# Mutating a minibinder against a carboxypeptidase regulatory-like domain

The surface covered by this binder combined several β-strands with neighbouring loops, presenting aromatic and other nonpolar side chains among charged ones. It belonged to a carboxypeptidase regulatory-like domain-containing protein from Pirellulaceae. The structures and binding outcomes below were all predicted, and none was measured.

Target sequence: MRFHTSAQRAVAIALLAAACGACAPADNGPRRYRMQGEITYDGQPLPAGRISFAPDTEQGNSGPGGYADIVDGYYDTNNNGKGVVPGPHNVRIEGYDGQPSPKNDFYRYGTMVFRVHREQIEVPEKASTHNFDVPNPPNEK

Starting binder, a helical miniprotein of 71 residues: NEQVMRDIRQIIKEAKGYREIVRELKRLLKEYERQAKANGDTKEDYKALVIIAQFIVYYEDLLAAEEAANQ

The two are predicted to dock like this:
Amino acid sequence: MRFHTSAQRAVAIALLAAACGACAPADNGPRRYRMQGEITYDGQPLPAGRISFAPDTEQGNSGPGGYADIVDGYYDTNNNGKGVVPGPHNVRIEGYDGQPSPKNDFYRYGTMVFRVHREQIEVPEKASTHNFDVPNPPNEK
Amino acid sequence: NEQVMRDIRQIIKEAKGYREIVRELKRLLKEYERQAKANGDTKEDYKALVIIAQFIVYYEDLLAAEEAANQ
Repeated sequence: MRFHTSAQRAVAIALLAAACGACAPADNGPRRYRMQGEITYDGQPLPAGRISFAPDTEQGNSGPGGYADIVDGYYDTNNNGKGVVPGPHNVRIEGYDGQPSPKNDFYRYGTMVFRVHREQIEVPEKASTHNFDVPNPPNEK
Repeated sequence: NEQVMRDIRQIIKEAKGYREIVRELKRLLKEYERQAKANGDTKEDYKALVIIAQFIVYYEDLLAAEEAANQ
């Protein structure tokens, strides 16, 4: 019977896979840290938008990006977002007025108030708060 | 910003489909960026750029949804 040779090895492999299944797989990605803070535009809380953090490869950083929605002048990468690896980052902020129109709703966040704001930050190896003030017009470079 | 809205409406009226709308709005944006630079990048010029950018985002989302439905 062919069952006694290859099937016994397959059963042993399956049992090892079950034992490995009891060990939660290690997170193979770099550690990400929570970022949160306030965002203003021209001195006023930014009603809606998006913020993203891209590791600055020109400064030798690497890894996955982080992001969050901006709601009522606040962002928190733990709220439907992704935390940020440590080190230097290029930050991208997109802003909206948070006032969707029933007739001309181009976007669920309302009307765009600026295209993009860019700046660089250093992300610490811990959960942190970082506030942003976007000028009018923003730094798009 | 009545002129920028007229230019956008003309593009939407004459274009054949979302891909052409996006292409023509991007061309319009580059034209307005050249004019804004020539004018010294005023706040009023920037407002026109933001208006065009919003339409580009809107039609890019429509185009992406159309392309996904066709796959």

In the starting model, the binder's third helix made most of the contacts, lying across target Phe106, Met112, Phe114 and Arg115, while Glu33 in its second helix formed a salt bridge with that arginine. Each mutant was made from the best design so far, called the baseline, and compared with it. Mutations always refer to the binder.

## 1. Val57 to Ser

Changing Val57 to Ser, in the third helix, was predicted to be damaging. The valine had only grazed target Met112, yet the mutant could not be placed reliably on the target. A small hydroxyl side chain may have been a poor partner for the nonpolar methionine. The starting design remained the baseline.

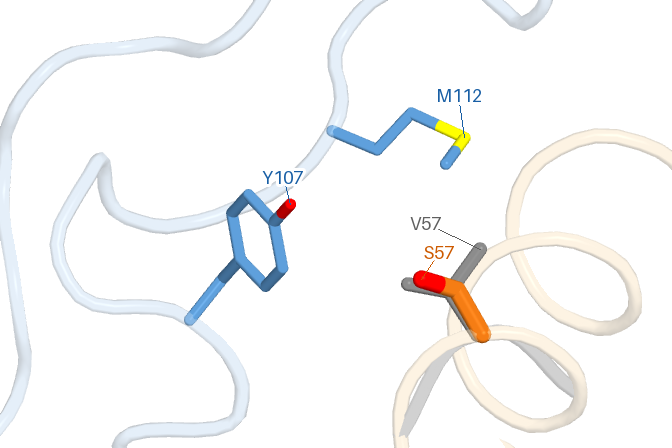
Val57 to Ser is overlaid on the earlier pose near target Tyr107 and Met112, with the old side chain gray, the new one orange and target residues blue. Here and below, any dashes link polar atoms that lie close in one sampled model; some don't hold up in repeat predictions, and the text doesn't count them.

## 2. Glu14 to Asp, Asp41 to Asn and Phe55 to His

With Glu14 to Asp, Asp41 to Asn and Phe55 to His together, predicted affinity rose sharply. Positions 14, in the first helix, and 41, in a loop, had no lasting contact with the target before or after. In the third helix, His55 rested against target Phe106 as the phenylalanine had, offering a smaller, more polar ring.

Elsewhere, binder Gln54 reached target Tyr96, and binder Asp61 formed salt bridges with target Arg50 and Arg108. Binder Tyr46 stopped packing against target Pro137, Pro138 and Glu140. The new charge pairs may have helped, but no single mutation could be credited. All three entered the baseline.

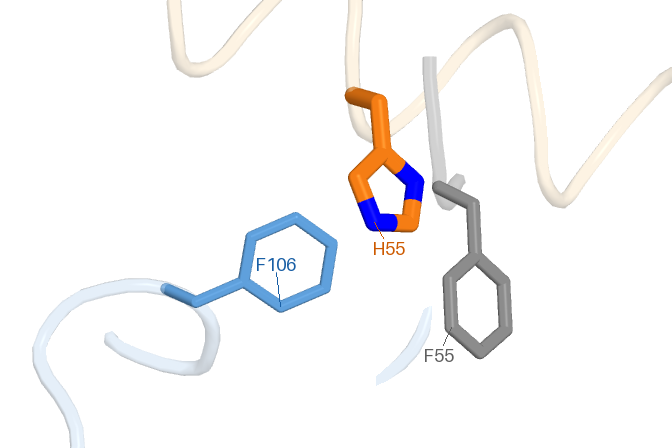
Phe55 to His is shown beside target Phe106.

## 3. Leu49 to Gly

The Leu49 to Gly mutant ranked higher. This third-helix leucine had leaned on target Arg115, which the glycine only brushed, and the binder settled into a different position. Its Gly40 backbone gained a hydrogen bond to target Asn139, its Val50 lay against target Phe114, and its Tyr46 regained target Pro137 while losing a hydrogen bond to target Glu140.

Glycine usually destabilizes a helix, so the gain may have come from the altered seating in this particular design. Gly49 was carried forward.

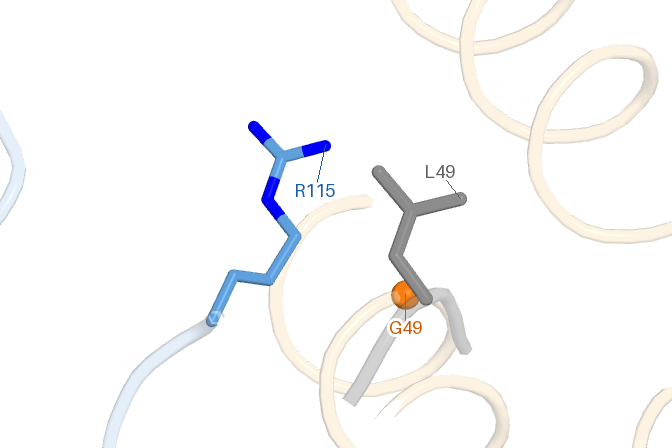
Leu49 to Gly is shown beside target Arg115.

## 4. Lys43 to Ser

Predicted affinity fell steeply when Lys43, early in the third helix, became Ser. The lysine had been in faint contact with target Asn139 and Glu140, and the serine engaged neither. Also lost were binder Gly40's hydrogen bond to target Asn139, binder Tyr46's contact with target Pro137, and a salt bridge from binder Glu60 to target Arg92. The lysine's own slight contacts did not explain so broad an effect. Lys43 stayed.

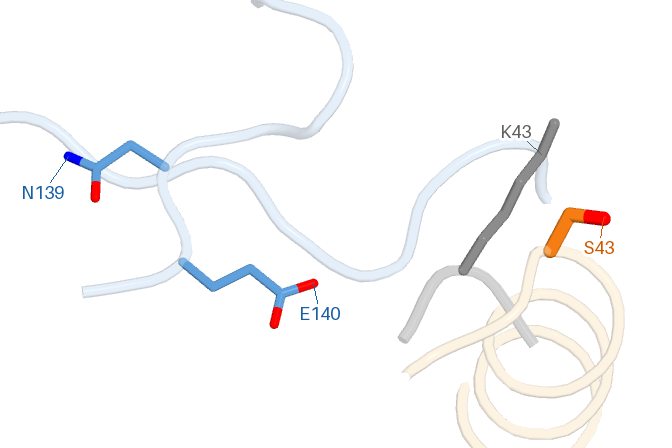
Lys43 to Ser is shown with target Asn139 and Glu140.

## 5. Glu33 to Gln, Lys43 to Phe and Val57 to Ala

Combining Glu33 to Gln, Lys43 to Phe and Val57 to Ala was predicted to be severely damaging. No dependable complex emerged. Gln33 lacked the charge that had paired with target Arg115, Phe43 put a nonpolar ring where lysine had skirted target Asn139, and Ala57 shortened a side chain that by now sat against target Glu94 and Met112. Any of these could have contributed, and none was kept.

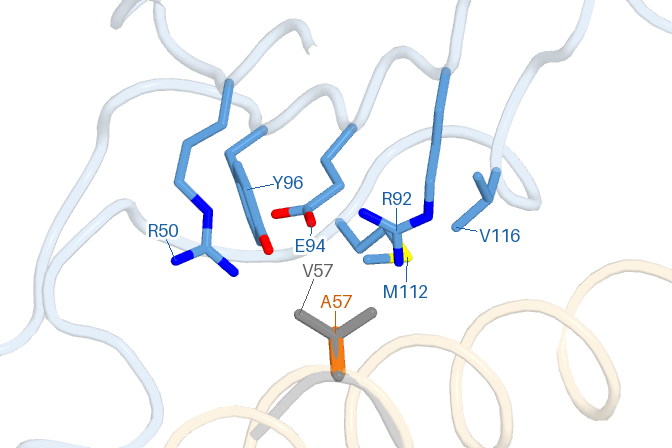
Val57 to Ala is overlaid on the earlier pose among target Arg50, Arg92, Glu94, Tyr96, Met112 and Val116.

## 6. Tyr58 to Phe

Tyr58 to Phe, in the third helix, was predicted to be tolerated, ranking about level with the baseline. Both rings lay against target Phe106, suggesting that the tyrosine hydroxyl added little. With nothing gained, Tyr58 was retained.

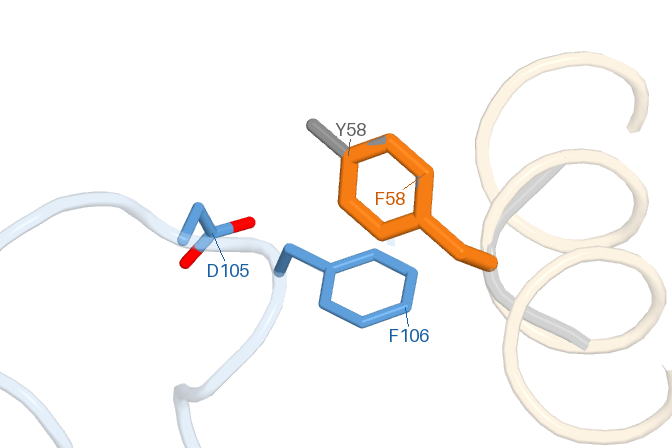
Tyr58 to Phe is shown with target Asp105 and Phe106, the old binder overlaid on the new pose.

## 7. Gly40 to Lys

Replacing loop residue Gly40 with Lys left predicted affinity essentially unchanged. The backbone hydrogen bond to target Asn139 disappeared, and the lysine found no regular partner. That bond therefore seemed dispensable, as exposed hydrogen bonds often are when water can replace them. The baseline kept Gly40.

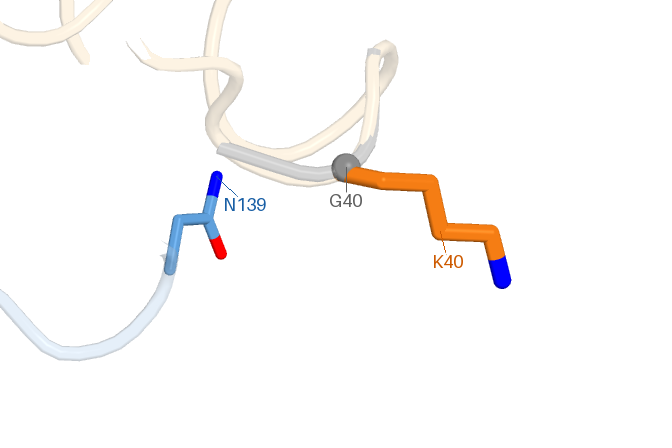
Gly40 to Lys is shown near target Asn139, the old binder overlaid on the new pose.

## 8. Ile21 to Thr, Gly49 to Leu and His55 to Tyr

The mutant carrying Ile21 to Thr, Gly49 to Leu and His55 to Tyr ranked far lower. Its position on the target was uncertain. Ile21, in the second helix, had made no persistent target contact, so a polar threonine there might have acted through the binder's own fold. Leu49 restored bulk beside target Arg115, and Tyr55 enlarged the ring facing target Phe106. Their effects could not be separated, and all were discarded.

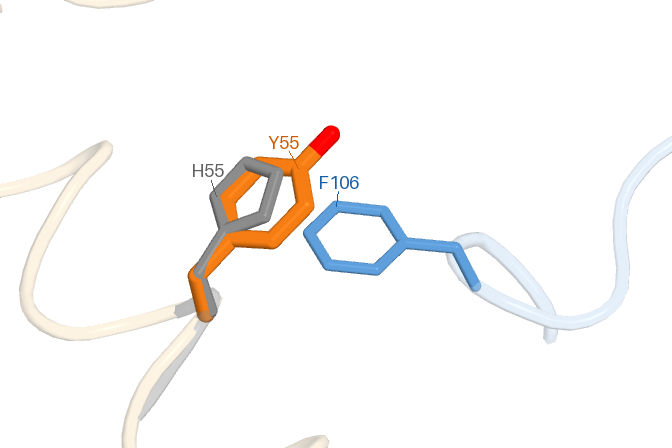
His55 to Tyr is overlaid on the earlier pose beside target Phe106.

## 9. Ala53 to Asp

Ala53 to Asp, midway along the third helix, was predicted to be advantageous. The alanine had made only glancing contact with target Met112. The aspartate nestled against target Arg115 and Val116, forming a salt bridge with the arginine and a hydrogen bond to the valine's backbone.

A carboxylate suited this spot, probably because it could both balance a positive charge and accept a backbone hydrogen bond. Binder Gly40 lost its bond to target Asn139, again suggesting that this contact was expendable. Asp53 joined the baseline.

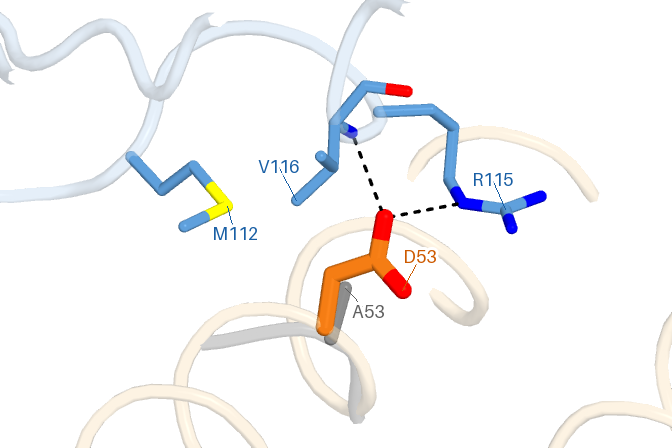
Ala53 to Asp is shown with target Met112, Arg115 and Val116.

## 10. Lys43 to Ala

Predicted affinity held steady with Lys43 to Ala. Only a faint contact with target Asn139 was lost, so the lysine's charge appeared unnecessary in this baseline. The contrast with Ser43 might reflect alanine's greater helix preference, or the presence of Asp53, which the serine mutant had lacked. The baseline was unchanged.

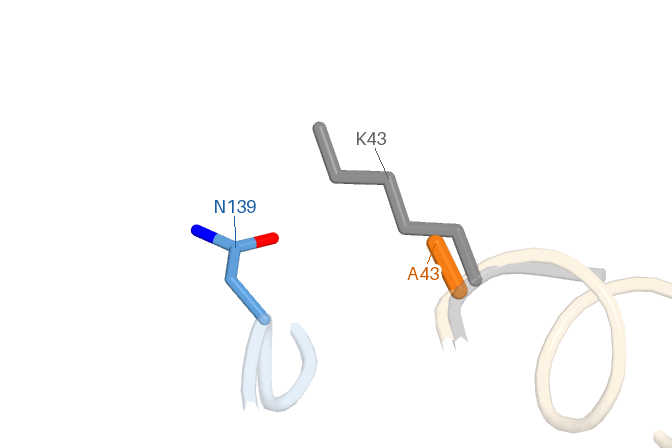
Lys43 to Ala is shown near target Asn139.

## 11. Val57 to Tyr

Enlarging Val57 to Tyr caused a large fall in predicted affinity. The tyrosine kept the valine's contacts with target Glu94 and Met112 and also reached target Arg92 and Val116, so touching more of the target did not mean a better fit. Taken with the serine and alanine mutants, this suggested a site suited to a compact, branched, nonpolar side chain. Val57 stayed.

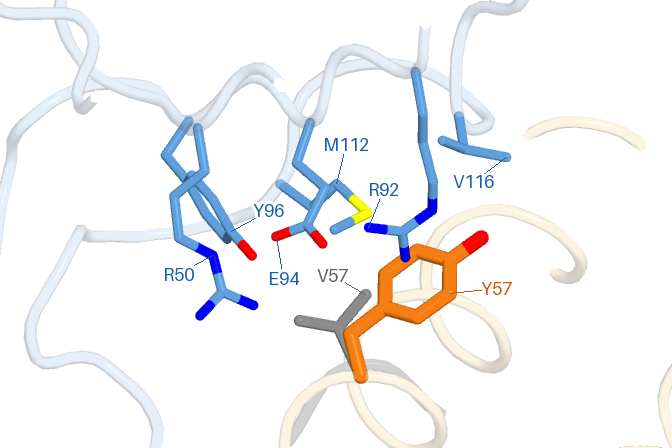
Val57 to Tyr is shown among target Arg50, Arg92, Glu94, Tyr96, Met112 and Val116.

## 12. Asp53 to Lys

The charge reversal Asp53 to Lys was predicted to be highly damaging. The modelling no longer settled on a trustworthy arrangement. Lysine could neither pair with target Arg115 nor accept a hydrogen bond from the backbone of target Val116, and it probably repelled the arginine. Asp53 was retained.

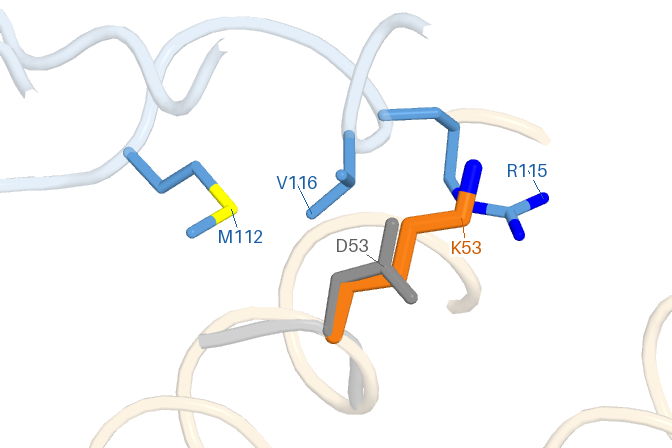
Asp53 to Lys is overlaid on the earlier pose near target Met112, Arg115 and Val116.

## 13. Lys43 to Tyr, Tyr46 to Asp and Asp53 to Gln

Together, Lys43 to Tyr, Tyr46 to Asp and Asp53 to Gln ranked much lower. The binder moved, and none of these third-helix positions kept a stable target contact. Tyr46 had covered target Phe114, Arg115 and Pro137 and hydrogen-bonded to the arginine's backbone, a reach that aspartate could not match. Gln53 lacked the charge for a salt bridge.

Farther along, binder Val57 left target Glu94 and Met112, and binder Glu60 parted from target Arg92. Removing both likely anchors around target Arg115 may have loosened the whole helix, though each mutation's share was unknown. None was adopted.

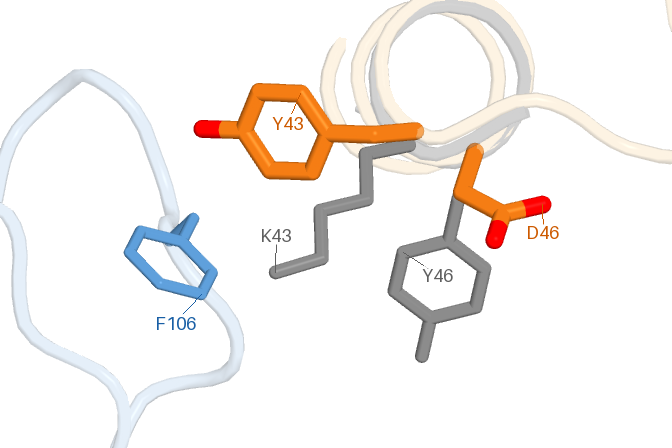
Tyr46 to Asp and Lys43 to Tyr are shown with target Phe106, the old binder overlaid on the new pose.

## 14. Glu33 to Trp

Predicted affinity dropped sharply for Glu33 to Trp. The salt bridge from the second helix to target Arg115 gave way to marginal contacts with that arginine and target Glu140. The binder was displaced, its Tyr46 lost target Pro137, and its Asp53 also lost the salt bridge to target Arg115. Glu33 may thus have helped hold the arginine where Asp53 could reach it, although tryptophan's bulk could also have been disruptive. The glutamate stayed.

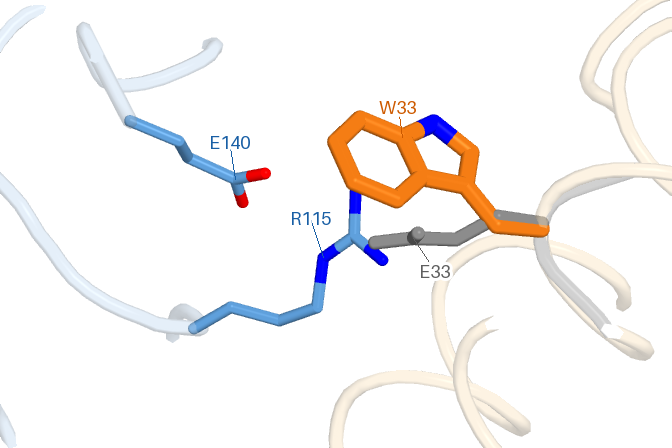
Glu33 to Trp is shown with target Arg115 and Glu140, the old binder overlaid on the new pose.

## 15. Tyr58 to Leu

The Tyr58 to Leu mutant ranked lower. The tyrosine had lain against target Asp105 and Phe106, whereas leucine met target Phe106 and Tyr107. Binder Gln54 and His55 both lost their packing against target Phe106, and new contacts from binder Gln54 to target Tyr107 and binder Lys43 to target Glu140 evidently did not compensate. Since phenylalanine had been tolerated, a flat ring seemed to matter more than nonpolar character alone. The mutation was dropped.

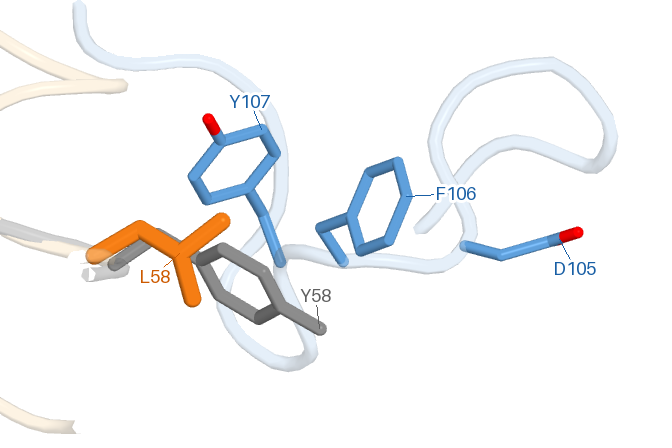
Tyr58 to Leu is shown with target Asp105, Phe106 and Tyr107.

## 16. Gly49 to Leu, Asp53 to Glu and His55 to Phe

The combination of Gly49 to Leu, Asp53 to Glu and His55 to Phe was predicted to be tolerated, with no clear change in rank. Glu53 preserved the salt bridge to target Arg115 and the hydrogen bond to the backbone of target Val116. Binder Leu49 and Glu33 both pressed against that arginine, and Phe55 took over the contact with target Phe106.

Two of these mutations restored starting residues, so neither Gly49 nor His55 was indispensable in this setting, although gains and losses may have cancelled. The baseline stood.

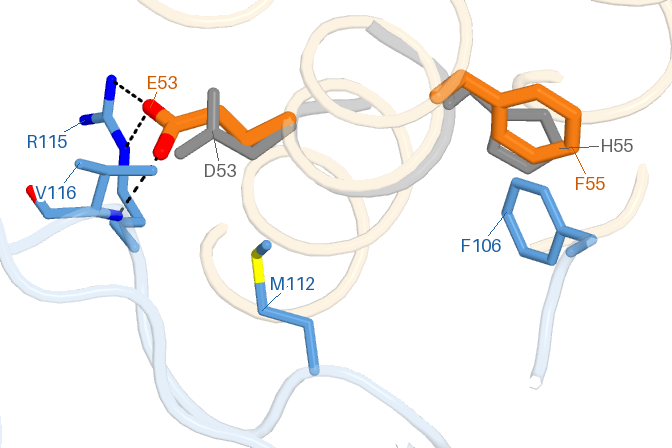
Asp53 to Glu and His55 to Phe are shown with target Phe106, Met112, Arg115 and Val116.

## 17. Tyr58 to Gln

With Tyr58 changed to Gln, predicted affinity fell. The glutamine still touched target Phe106 and added a hydrogen bond to its backbone, but contact with target Asp105 was lost and the binder changed position. As with leucine, a new interaction apparently could not replace the aromatic ring. Tyr58 remained.

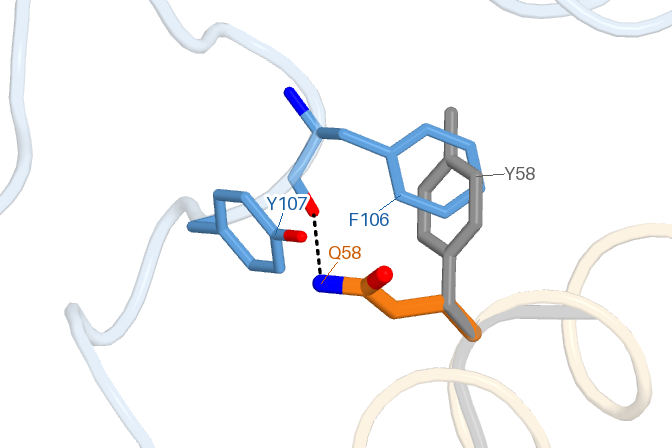
Tyr58 to Gln is shown with target Phe106 and Tyr107, the old binder overlaid on the new pose.

## 18. Leu29 to Tyr, Tyr46 to Asn and Glu60 to Trp

Leu29 to Tyr, Tyr46 to Asn and Glu60 to Trp were jointly predicted to be very damaging. No convincing bound structure was obtained. Tyr29 enlarged a second-helix residue that had rested on target Arg115, Asn46 removed the ring spanning target Phe114 and Pro137, and Trp60 removed the charge paired with target Arg92. The blame could not be divided, and none was kept.

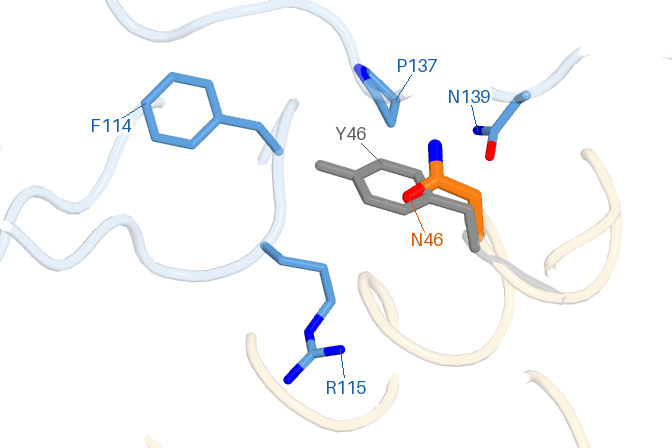
Tyr46 to Asn is overlaid on the earlier pose near target Phe114, Arg115, Pro137 and Asn139.

## The resulting design

The best design was mutant 9, carrying Glu14 to Asp, Asp41 to Asn, Leu49 to Gly, Ala53 to Asp and Phe55 to His. It ranked far higher than the starting binder, and its interface was predicted with confidence.

Final sequence: NEQVMRDIRQIIKDAKGYREIVRELKRLLKEYERQAKANGNTKEDYKAGVIIDQHIVYYEDLLAAEEAANQ

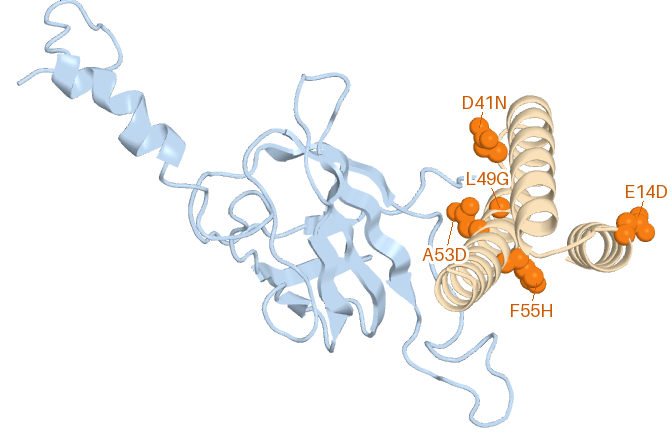
The whole final complex is shown with the target pale blue, the binder pale orange and side chains that differ from the start as orange spheres.

## What this target wants from a binder

The predictions favored acidic side chains at binder positions 33 and 53, both facing target Arg115. Asp53 also bonded to the backbone of target Val116, as did Glu53 in one combination. Binder Leu29, Tyr46 and Val50 completed the packing around that arginine, and the tyrosine extended to target Phe114 and Pro137, although it was never mutated alone.

Farther along the third helix, the models favored a compact valine at position 57 against target Glu94 and Met112, and Tyr or Phe at 58 against target Phe106, with His or Phe beside it at 55. Binder Gln54 hydrogen-bonded to the backbone of target Phe106, Gly110 and Met112, while binder Glu60 and Asp61 paired with target Arg92 and Arg50, respectively. These three were not tested individually.

The predictions argued against a positive charge at binder position 53, tryptophan at 33, serine or tyrosine at 57, and losing the ring at 58. They also disfavored serine at 43, a reminder that even a residue with little target contact could matter.